The starting design is an 80-residue minibinder, modelled against the CRISPR-associated endoribonuclease Cas2 from Actinomycetes. It lays one strand alongside a target strand and rests its second helix against a target helix.

Target: MELLLTYDVDTTTPEGRRRLRKVAKLCEGHGIRVQKSVFEIITNDKTLLTLMYDLEDLIDAKTDSIRIYRLPQAGTEDVHTLGIAATHPHRADLIL

Starting binder: SYYEFVLNIPGIQLHAPVPVRPYEEMTPEEKRVADEIMEIADYINKNFKTMSDEEKLANLRRFHALFDELLRLSREAAAQ

A model of the two together, with the target as the first chain:
């Protein structure tokens, strides 16, 4: 499966700048940087779980965020993924 | 518009985007699959920390397979 991974790490502190470098290095081991804080990753579900655990261990959840978008497989229609995210989307929220 | 499911580990969101059709415009078969996606996402989010590694993997695989099915059904509906 193909993923787009983006991160926003707090760089206002030396600790945050160190975390940013580690996050970037981890992502470089999984895929290709396509923007400053954006990686394209080709993987499977087991390796994705490992990546998510490694990222959890690296980041500070209070100041940092990771967003991982599963891209549609080749041959699927257009899917635009940078919209509103929800754990339990209400049916009306599907229009946004 | 996007229909997004989010699996949550603190600080990390996993999104599985779907076609832009609103739920209300979905076929009955699409709605059944979308409802099942919402149920498994809720189950994963509530139980993720207590699942074994094998259970996590199986539930993640099923979660993604349901998205693939919804996308397939959406293409079939658009072709009609």
């Amino acid at each position: 499966m193909e993923l787009l991974l983006t991160y926003d790490v707090d760089t206002t502190t030396p600790e945050g700048r160190r975390r940013l470098r580690k996050v970037a290095k981890l992502c470089e081991g999984h895929g290709i940087r396509v923007q400053k804080s954006v990686f394209e990753i080709i993987t499977n579900d087991k390796t994705l779980l490992t990546l998510m655990y490694d990222l959890e261990d690296l980041i500070d959840a209070k100041t940092d965020s990771i967003r991982i978008y599963r891209l549609p497989q080749a041959g699927t229609e257009d899917v635009h993924t940078l919209g509103i995210a929800a754990t339990h989307p209400h049916r009306a929220d599907l229009i946004l | 518009s996007y229909y997004e499911f989010v699996l949550n580990i603190p600080g990390i969101q996993l999104h599985a985007p779907v076609p832009v059709r609103p739920y209300e415009e979905m076929t009955p078969e699409e709605k059944r699959v979308a409802d099942e996606i919402m149920e498994i996402a809720d189950y994963i989010n509530k139980n993720f920390k207590t699942m074994s590694d094998e259970e996590k993997l199986a539930n993640l695989r099923r979660f993604h397979a349901l998205f693939d099915e919804l996308l397939r059904l959406s293409r079939e509906a658009a072709a009609q």

Binder residues 11, 13 and 15 form backbone hydrogen bonds with the target strand, while Ile12 and Leu14 cover a largely hydrophobic patch. The binder's second helix reaches target Asp45, Leu49, Tyr53 and Arg70.

All structures and outcomes here are computed, with binding judged from a model's rating of each predicted interface. Every mutant alters the binder and is compared with the reference, the best design so far.

Is Tyr2Val bad news for predicted binding? Neither good nor bad, so the reference stays. The loop tyrosine only grazes target Asp93, Leu94 and Leu96, and valine makes no lasting contact. The pose shifts and binder Pro17 leaves target Arg70, at no evident cost.

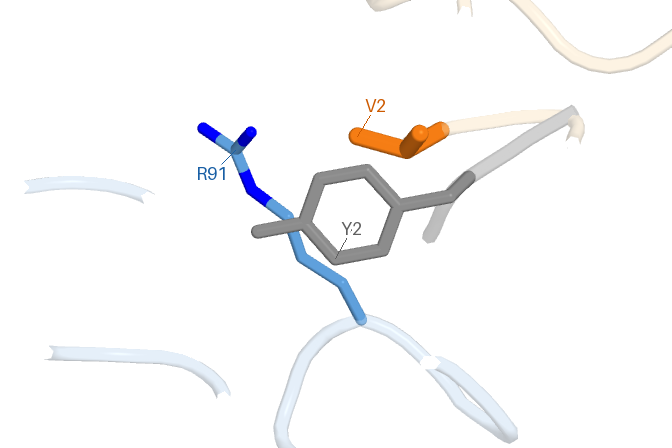
Tyr2Val near target Arg91, with the old binder laid onto the new pose; old side chains are gray, new ones orange and target residues blue. The close-ups each come from a single predicted structure, whose polar contacts are dashed; the text follows the consensus of the predictions, so the two can differ.

Any predicted binding penalty from Leu14Val with Leu57Ile? Yes, a penalty. Valine keeps target Ile68 but loses Leu48, isoleucine keeps target Lys46 but loses Asp45, and the pose moves. Both side chains branch closer to the backbone than leucine does, which may limit their reach.

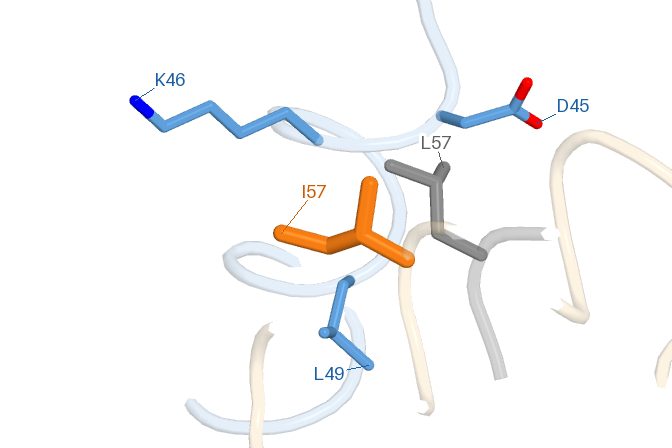
Leu57Ile with target Asp45, Lys46 and Leu49.

How do Tyr3Arg and Leu60Ala affect the modelled bound state? They destabilise it, and the model cannot place the binder reliably. In the reference, Tyr3 rests on target Leu94, and Leu60 on target Asp45 and Leu48. Either change could remove useful nonpolar packing.

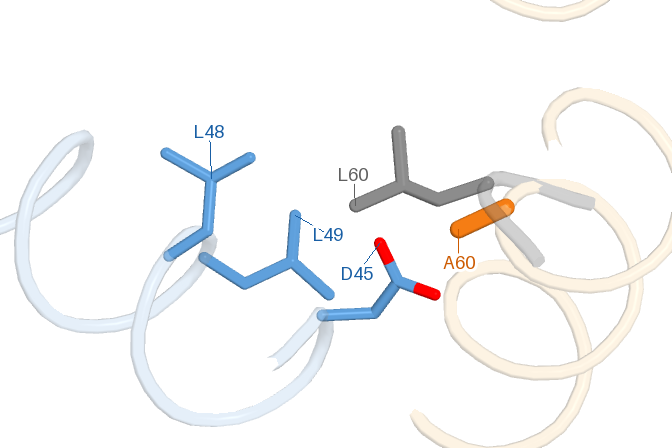
Leu60Ala, laid onto the earlier pose, with target Asp45, Leu48 and Leu49.

Do Ile12Tyr and Leu57Glu improve the fit to the target? No, predicted binding worsens sharply, with no trustworthy pose. Ile12 normally nestles among target Met52, Leu55, Glu56 and Ile66, where tyrosine may be too bulky. Glutamate at 57 might also repel target Asp45.

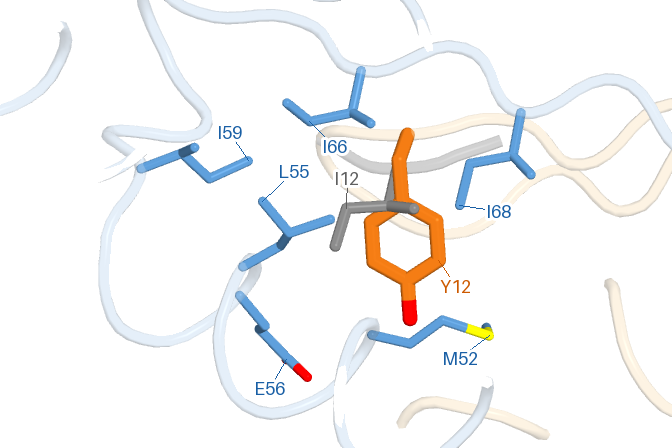
Ile12Tyr with target Met52, Leu55, Glu56, Ile59, Ile66 and Ile68.

Are Ser1Gln, Pro22Arg, Leu60Arg and Arg61Pro together bad news for predicted binding? Yes, very bad, and the binder's placement becomes uncertain. Ser1 had bonded to the backbone of target Ile95, while Pro22 had no lasting contact. Likelier causes lie in the binder's second helix: arginine brings charge beside target Leu48, and proline may kink the stretch facing target Asp45.

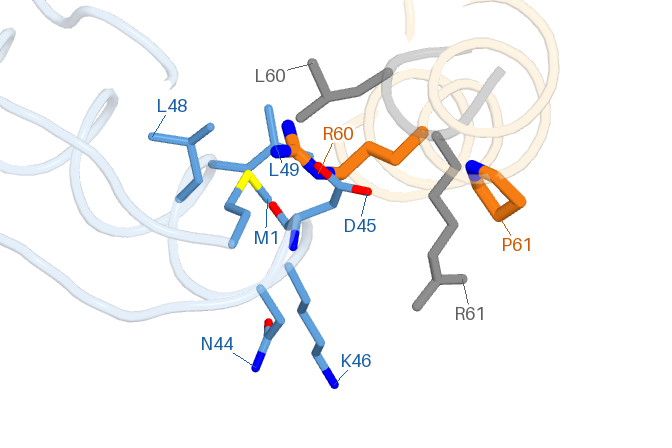
Leu60Arg and Arg61Pro, laid onto the earlier pose, with target Met1, Asn44, Asp45, Lys46, Leu48 and Leu49.

Any predicted penalty from Lys56Arg? None, and no bonus either, so the reference stands. Arginine gives up target Leu49 but still lies against target Tyr53 and hydrogen-bonds to it, apparently doing lysine's job adequately.

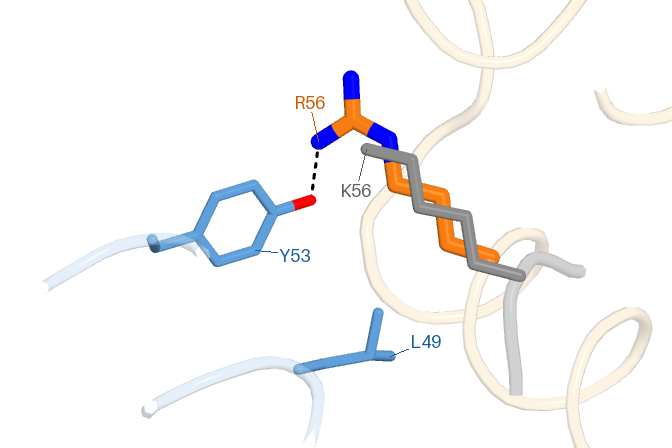
Lys56Arg with target Leu49 and Tyr53.

What does Arg61Lys do to the modelled bound state? It leaves its stability about the same, and the change is not kept. Although the pose shifts, both long, positive side chains lean on target Asp45.

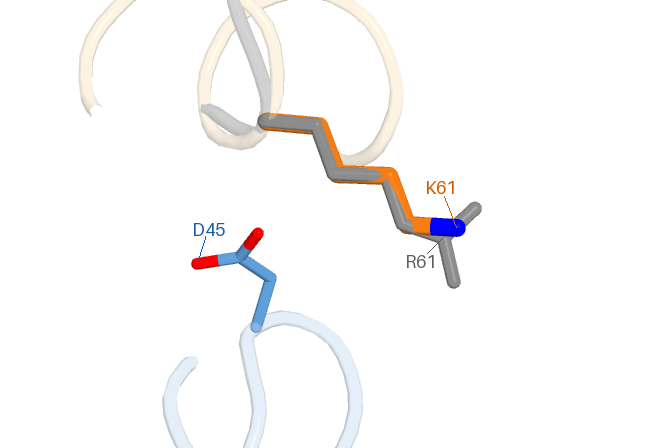
Arg61Lys with target Asp45.

Do Ala16Ser, Asp42Ser, Leu57Ile and Asp68Glu improve complementarity? No, predicted binding worsens. Position 16 still only brushes target Arg70, position 42 stays clear of the target, and Glu68 preserves the salt bridge to target Arg70. Ile57, however, loses target Asp45 and Lys46, and binder Leu60 also leaves Asp45. That loosening may outweigh a new hydrogen bond from binder His15 to target Arg67.

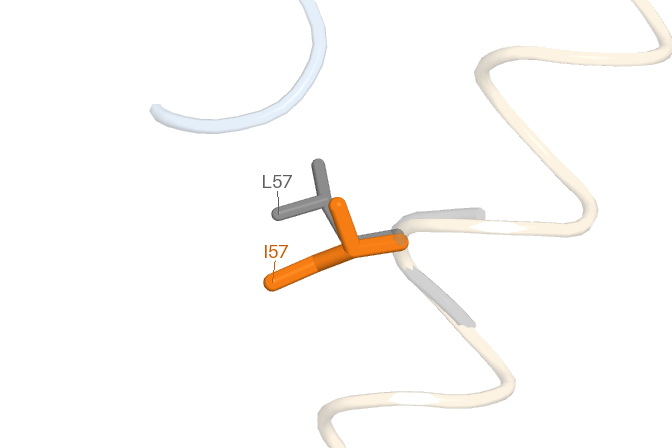
Leu57Ile, with the old binder laid onto the new pose and no target residue close enough to draw.

Is Phe67His bad news for predicted binding? No, it is good news, and this mutant becomes the reference. Both rings, on the binder's second helix, only skim target Arg70. The pose shifts, but the contacts do not explain the gain.

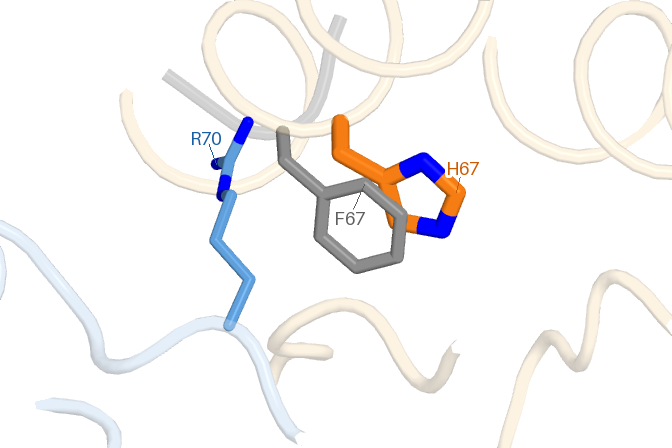
Phe67His with target Arg70.

Any predicted penalty from Ile12Tyr alone? Yes, a large one, with no dependable pose. This change is therefore enough to disrupt the modelled interface without Leu57Glu. The pocket formed by target Met52, Leu55, Glu56 and Ile66 seems to suit a compact aliphatic group better than a large ring with a hydroxyl.

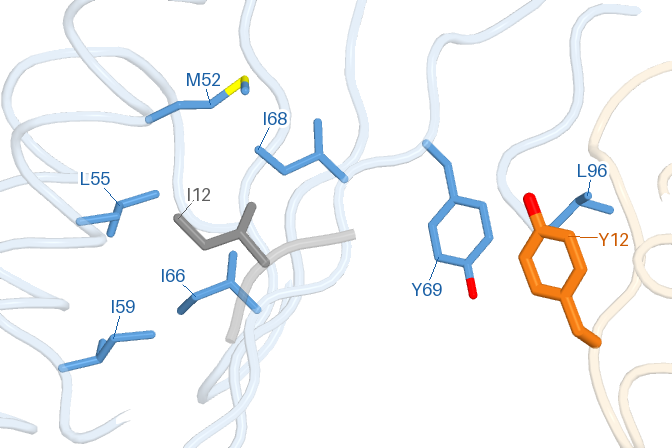
Ile12Tyr, laid onto the earlier pose, with target Met52, Leu55, Ile59, Ile66, Ile68, Tyr69 and Leu96.

How do Ile12Arg, Gln13Arg, Pro17Gly and His67Asn affect the modelled bound state? They destabilise it greatly, leaving the pose unresolved. Arg12 would push a long, charged group into that same pocket. The other changes could contribute: Gln13 pairs with the target strand, Pro17 rests on target Arg70 and Pro72, and His67 grazes Arg70.

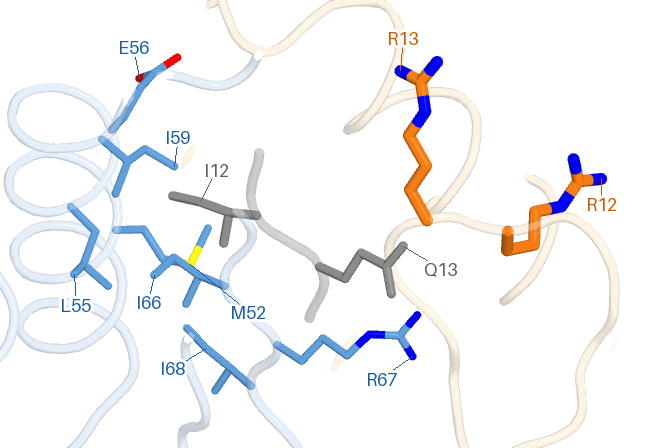
Ile12Arg and Gln13Arg, laid onto the earlier pose, with target Met52, Leu55, Glu56, Ile59, Ile66, Arg67 and Ile68.

Do Tyr2Ile and Gln13Thr improve the fit? Yes, predicted binding improves, and both are carried forward. Position 2 has no lasting contact before or after, and Thr13 keeps the backbone bonds to target Ile66 and Ile68. Threonine favors strands and may steady this pairing, though neither change is tested alone.

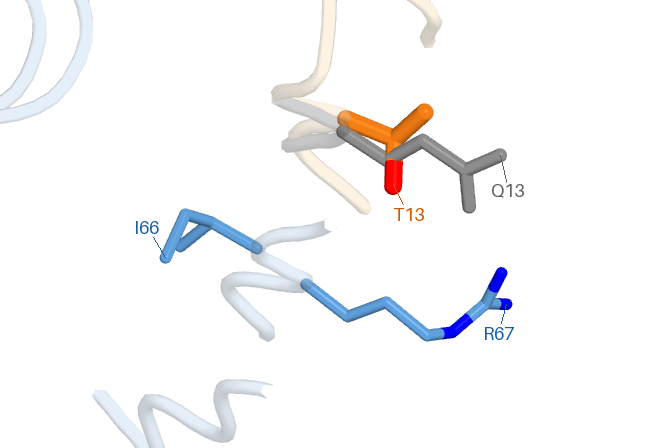
Gln13Thr with target Ile66 and Arg67.

Is His64Asn bad news for predicted binding? Yes, it is. Asparagine keeps the hydrogen bond to target Asp45 and bonds through the backbone with target Arg70, but no longer touches target Met1. In this setting, the smaller side chain may leave too little packing.

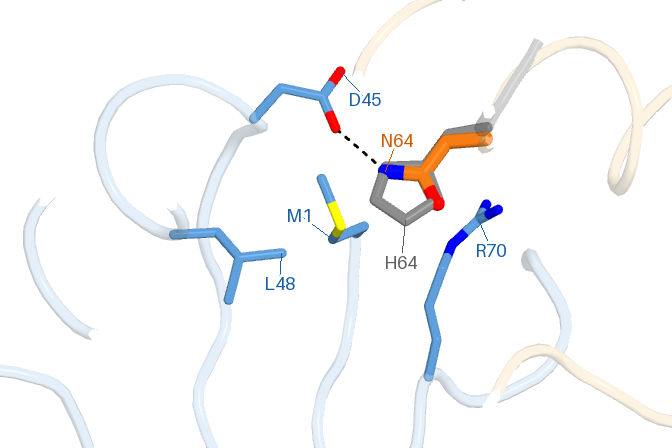
His64Asn with target Met1, Asp45, Leu48 and Arg70.

Any predicted penalty from Phe48Trp with Leu57Met? Yes, a penalty. On the binder's first helix, tryptophan keeps target Leu49 but trades Tyr53 for Met52. Methionine holds target Lys46 and Leu49 but loses Asp45, and binder Leu14 slips off target Leu48. Both new residues remain hydrophobic, so shape is the likelier problem.

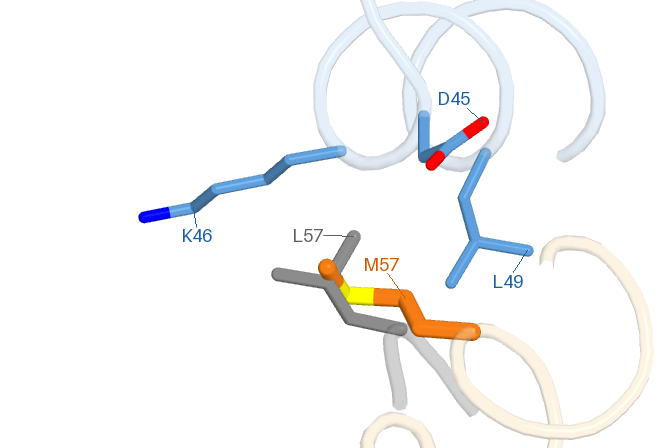
Leu57Met with target Asp45, Lys46 and Leu49.

What do Asp53Glu and Lys56Asn do to the modelled bound state? They stabilise it, giving a new reference. The longer glutamate reaches target Tyr53, which aspartate did not. Asparagine keeps the hydrogen bond to that tyrosine and adds contact with target Leu49. Together they plausibly fit the target helix more snugly, although binder Ile9 leaves target Met52.

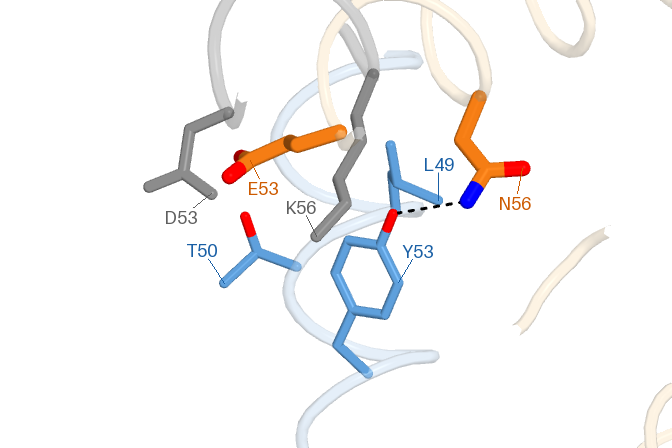
Lys56Asn and Asp53Glu with target Leu49, Thr50 and Tyr53.

Do Pro17Phe, Phe48Tyr, Leu57Val and His64Lys improve complementarity? No, predicted binding is far worse. Phe17 swaps target Arg70 and Pro72 for Tyr69, Tyr48 loses target Leu49, and Val57 loses target Asp45. Binder Lys64 and Arg61 both gain salt bridges to target Asp45, but these apparently cannot offset the disturbed packing.

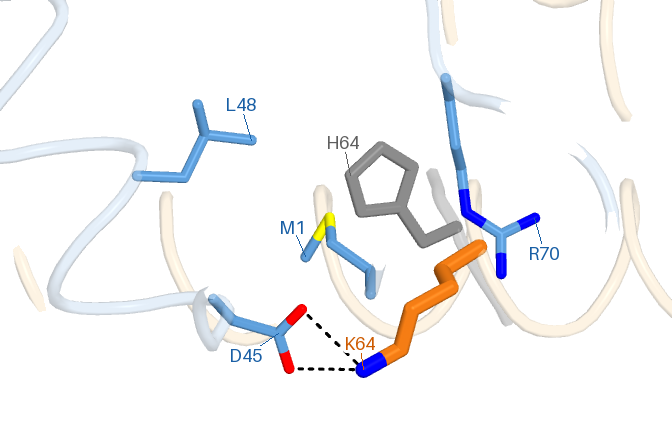
His64Lys with target Met1, Asp45, Leu48 and Arg70.

Are Glu29Asp, Ile37Met, Arg61Ser and His64Asn bad news for predicted binding? No, they are good news, and all four enter the reference. Positions 29 and 37 stay off the target. Ser61 adds a hydrogen bond to target Asp45, while Asn64 bonds to both target Asp45 and Arg70. The pose shifts, costing binder Leu14 and Pro17 some contacts but letting binder His67 bond to target Arg70. Since His64Asn alone was unfavorable, its value seems to depend on its surroundings, perhaps the smaller neighbor at 61.

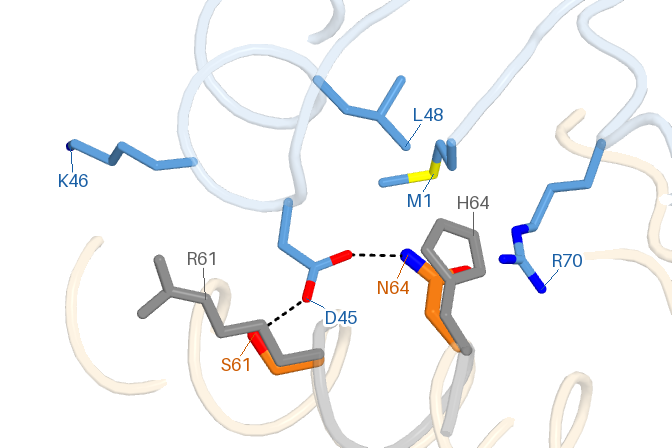
His64Asn and Arg61Ser with target Met1, Asp45, Lys46, Leu48 and Arg70.

Any predicted penalty from Phe48Tyr with Asp68Glu? Yes, a penalty, so the reference stays. Glu68 retains the salt bridge to target Arg70, while Tyr48 keeps target Tyr53 but again loses Leu49. The added hydroxyl may sit poorly on this nonpolar surface, though the longer acid could also matter.

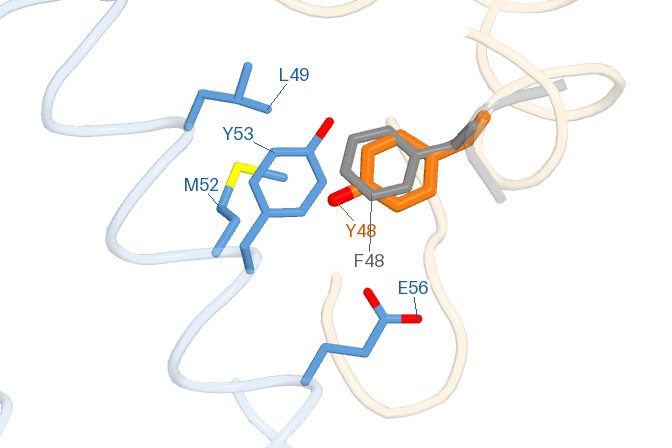
Phe48Tyr with target Leu49, Met52, Tyr53 and Glu56.

The best design carries Tyr2Ile, Gln13Thr, Glu29Asp, Ile37Met, Asp53Glu, Lys56Asn, Arg61Ser, His64Asn and Phe67His. Its interface is modelled with confidence, and its predicted binding is far better than that of the starting design.

Final binder: SIYEFVLNIPGITLHAPVPVRPYEEMTPDEKRVADEMMEIADYINKNFKTMSEEENLANLSRFNALHDELLRLSREAAAQ

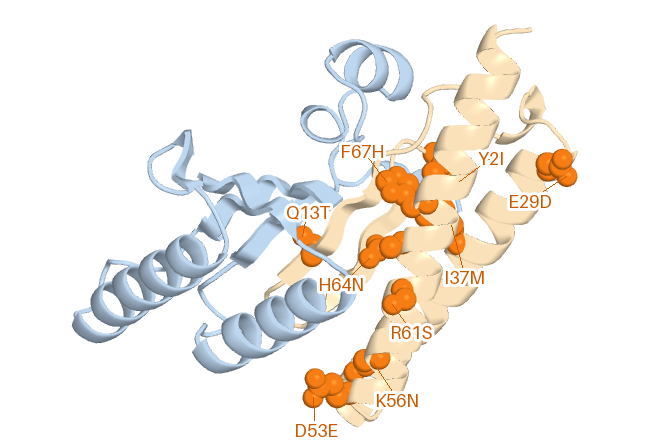
The whole final complex, with the target pale blue, the binder pale orange and side chains that differ from the start as orange spheres.

Against this target, the predictions favor a binder strand paired with target Ile66, Ile68 and Arg70, with threonine at 13 and compact, hydrophobic Ile12 in the pocket beside target Met52 and Leu55. They favor keeping binder Leu14 against target Ile68, and Phe48, Leu57 and Leu60 around target Leu49, although these positions were changed only in combinations.

The polar sites do best in the models with binder Glu53 and Asn56 at target Tyr53, and with Ser61, Asn64, His67 and Asp68 together engaging target Asp45 and Arg70. The predictions argue against bulk or charge at 12, proline within the contacting helix, Asn64 on its own, and trading close packing for extra salt bridges.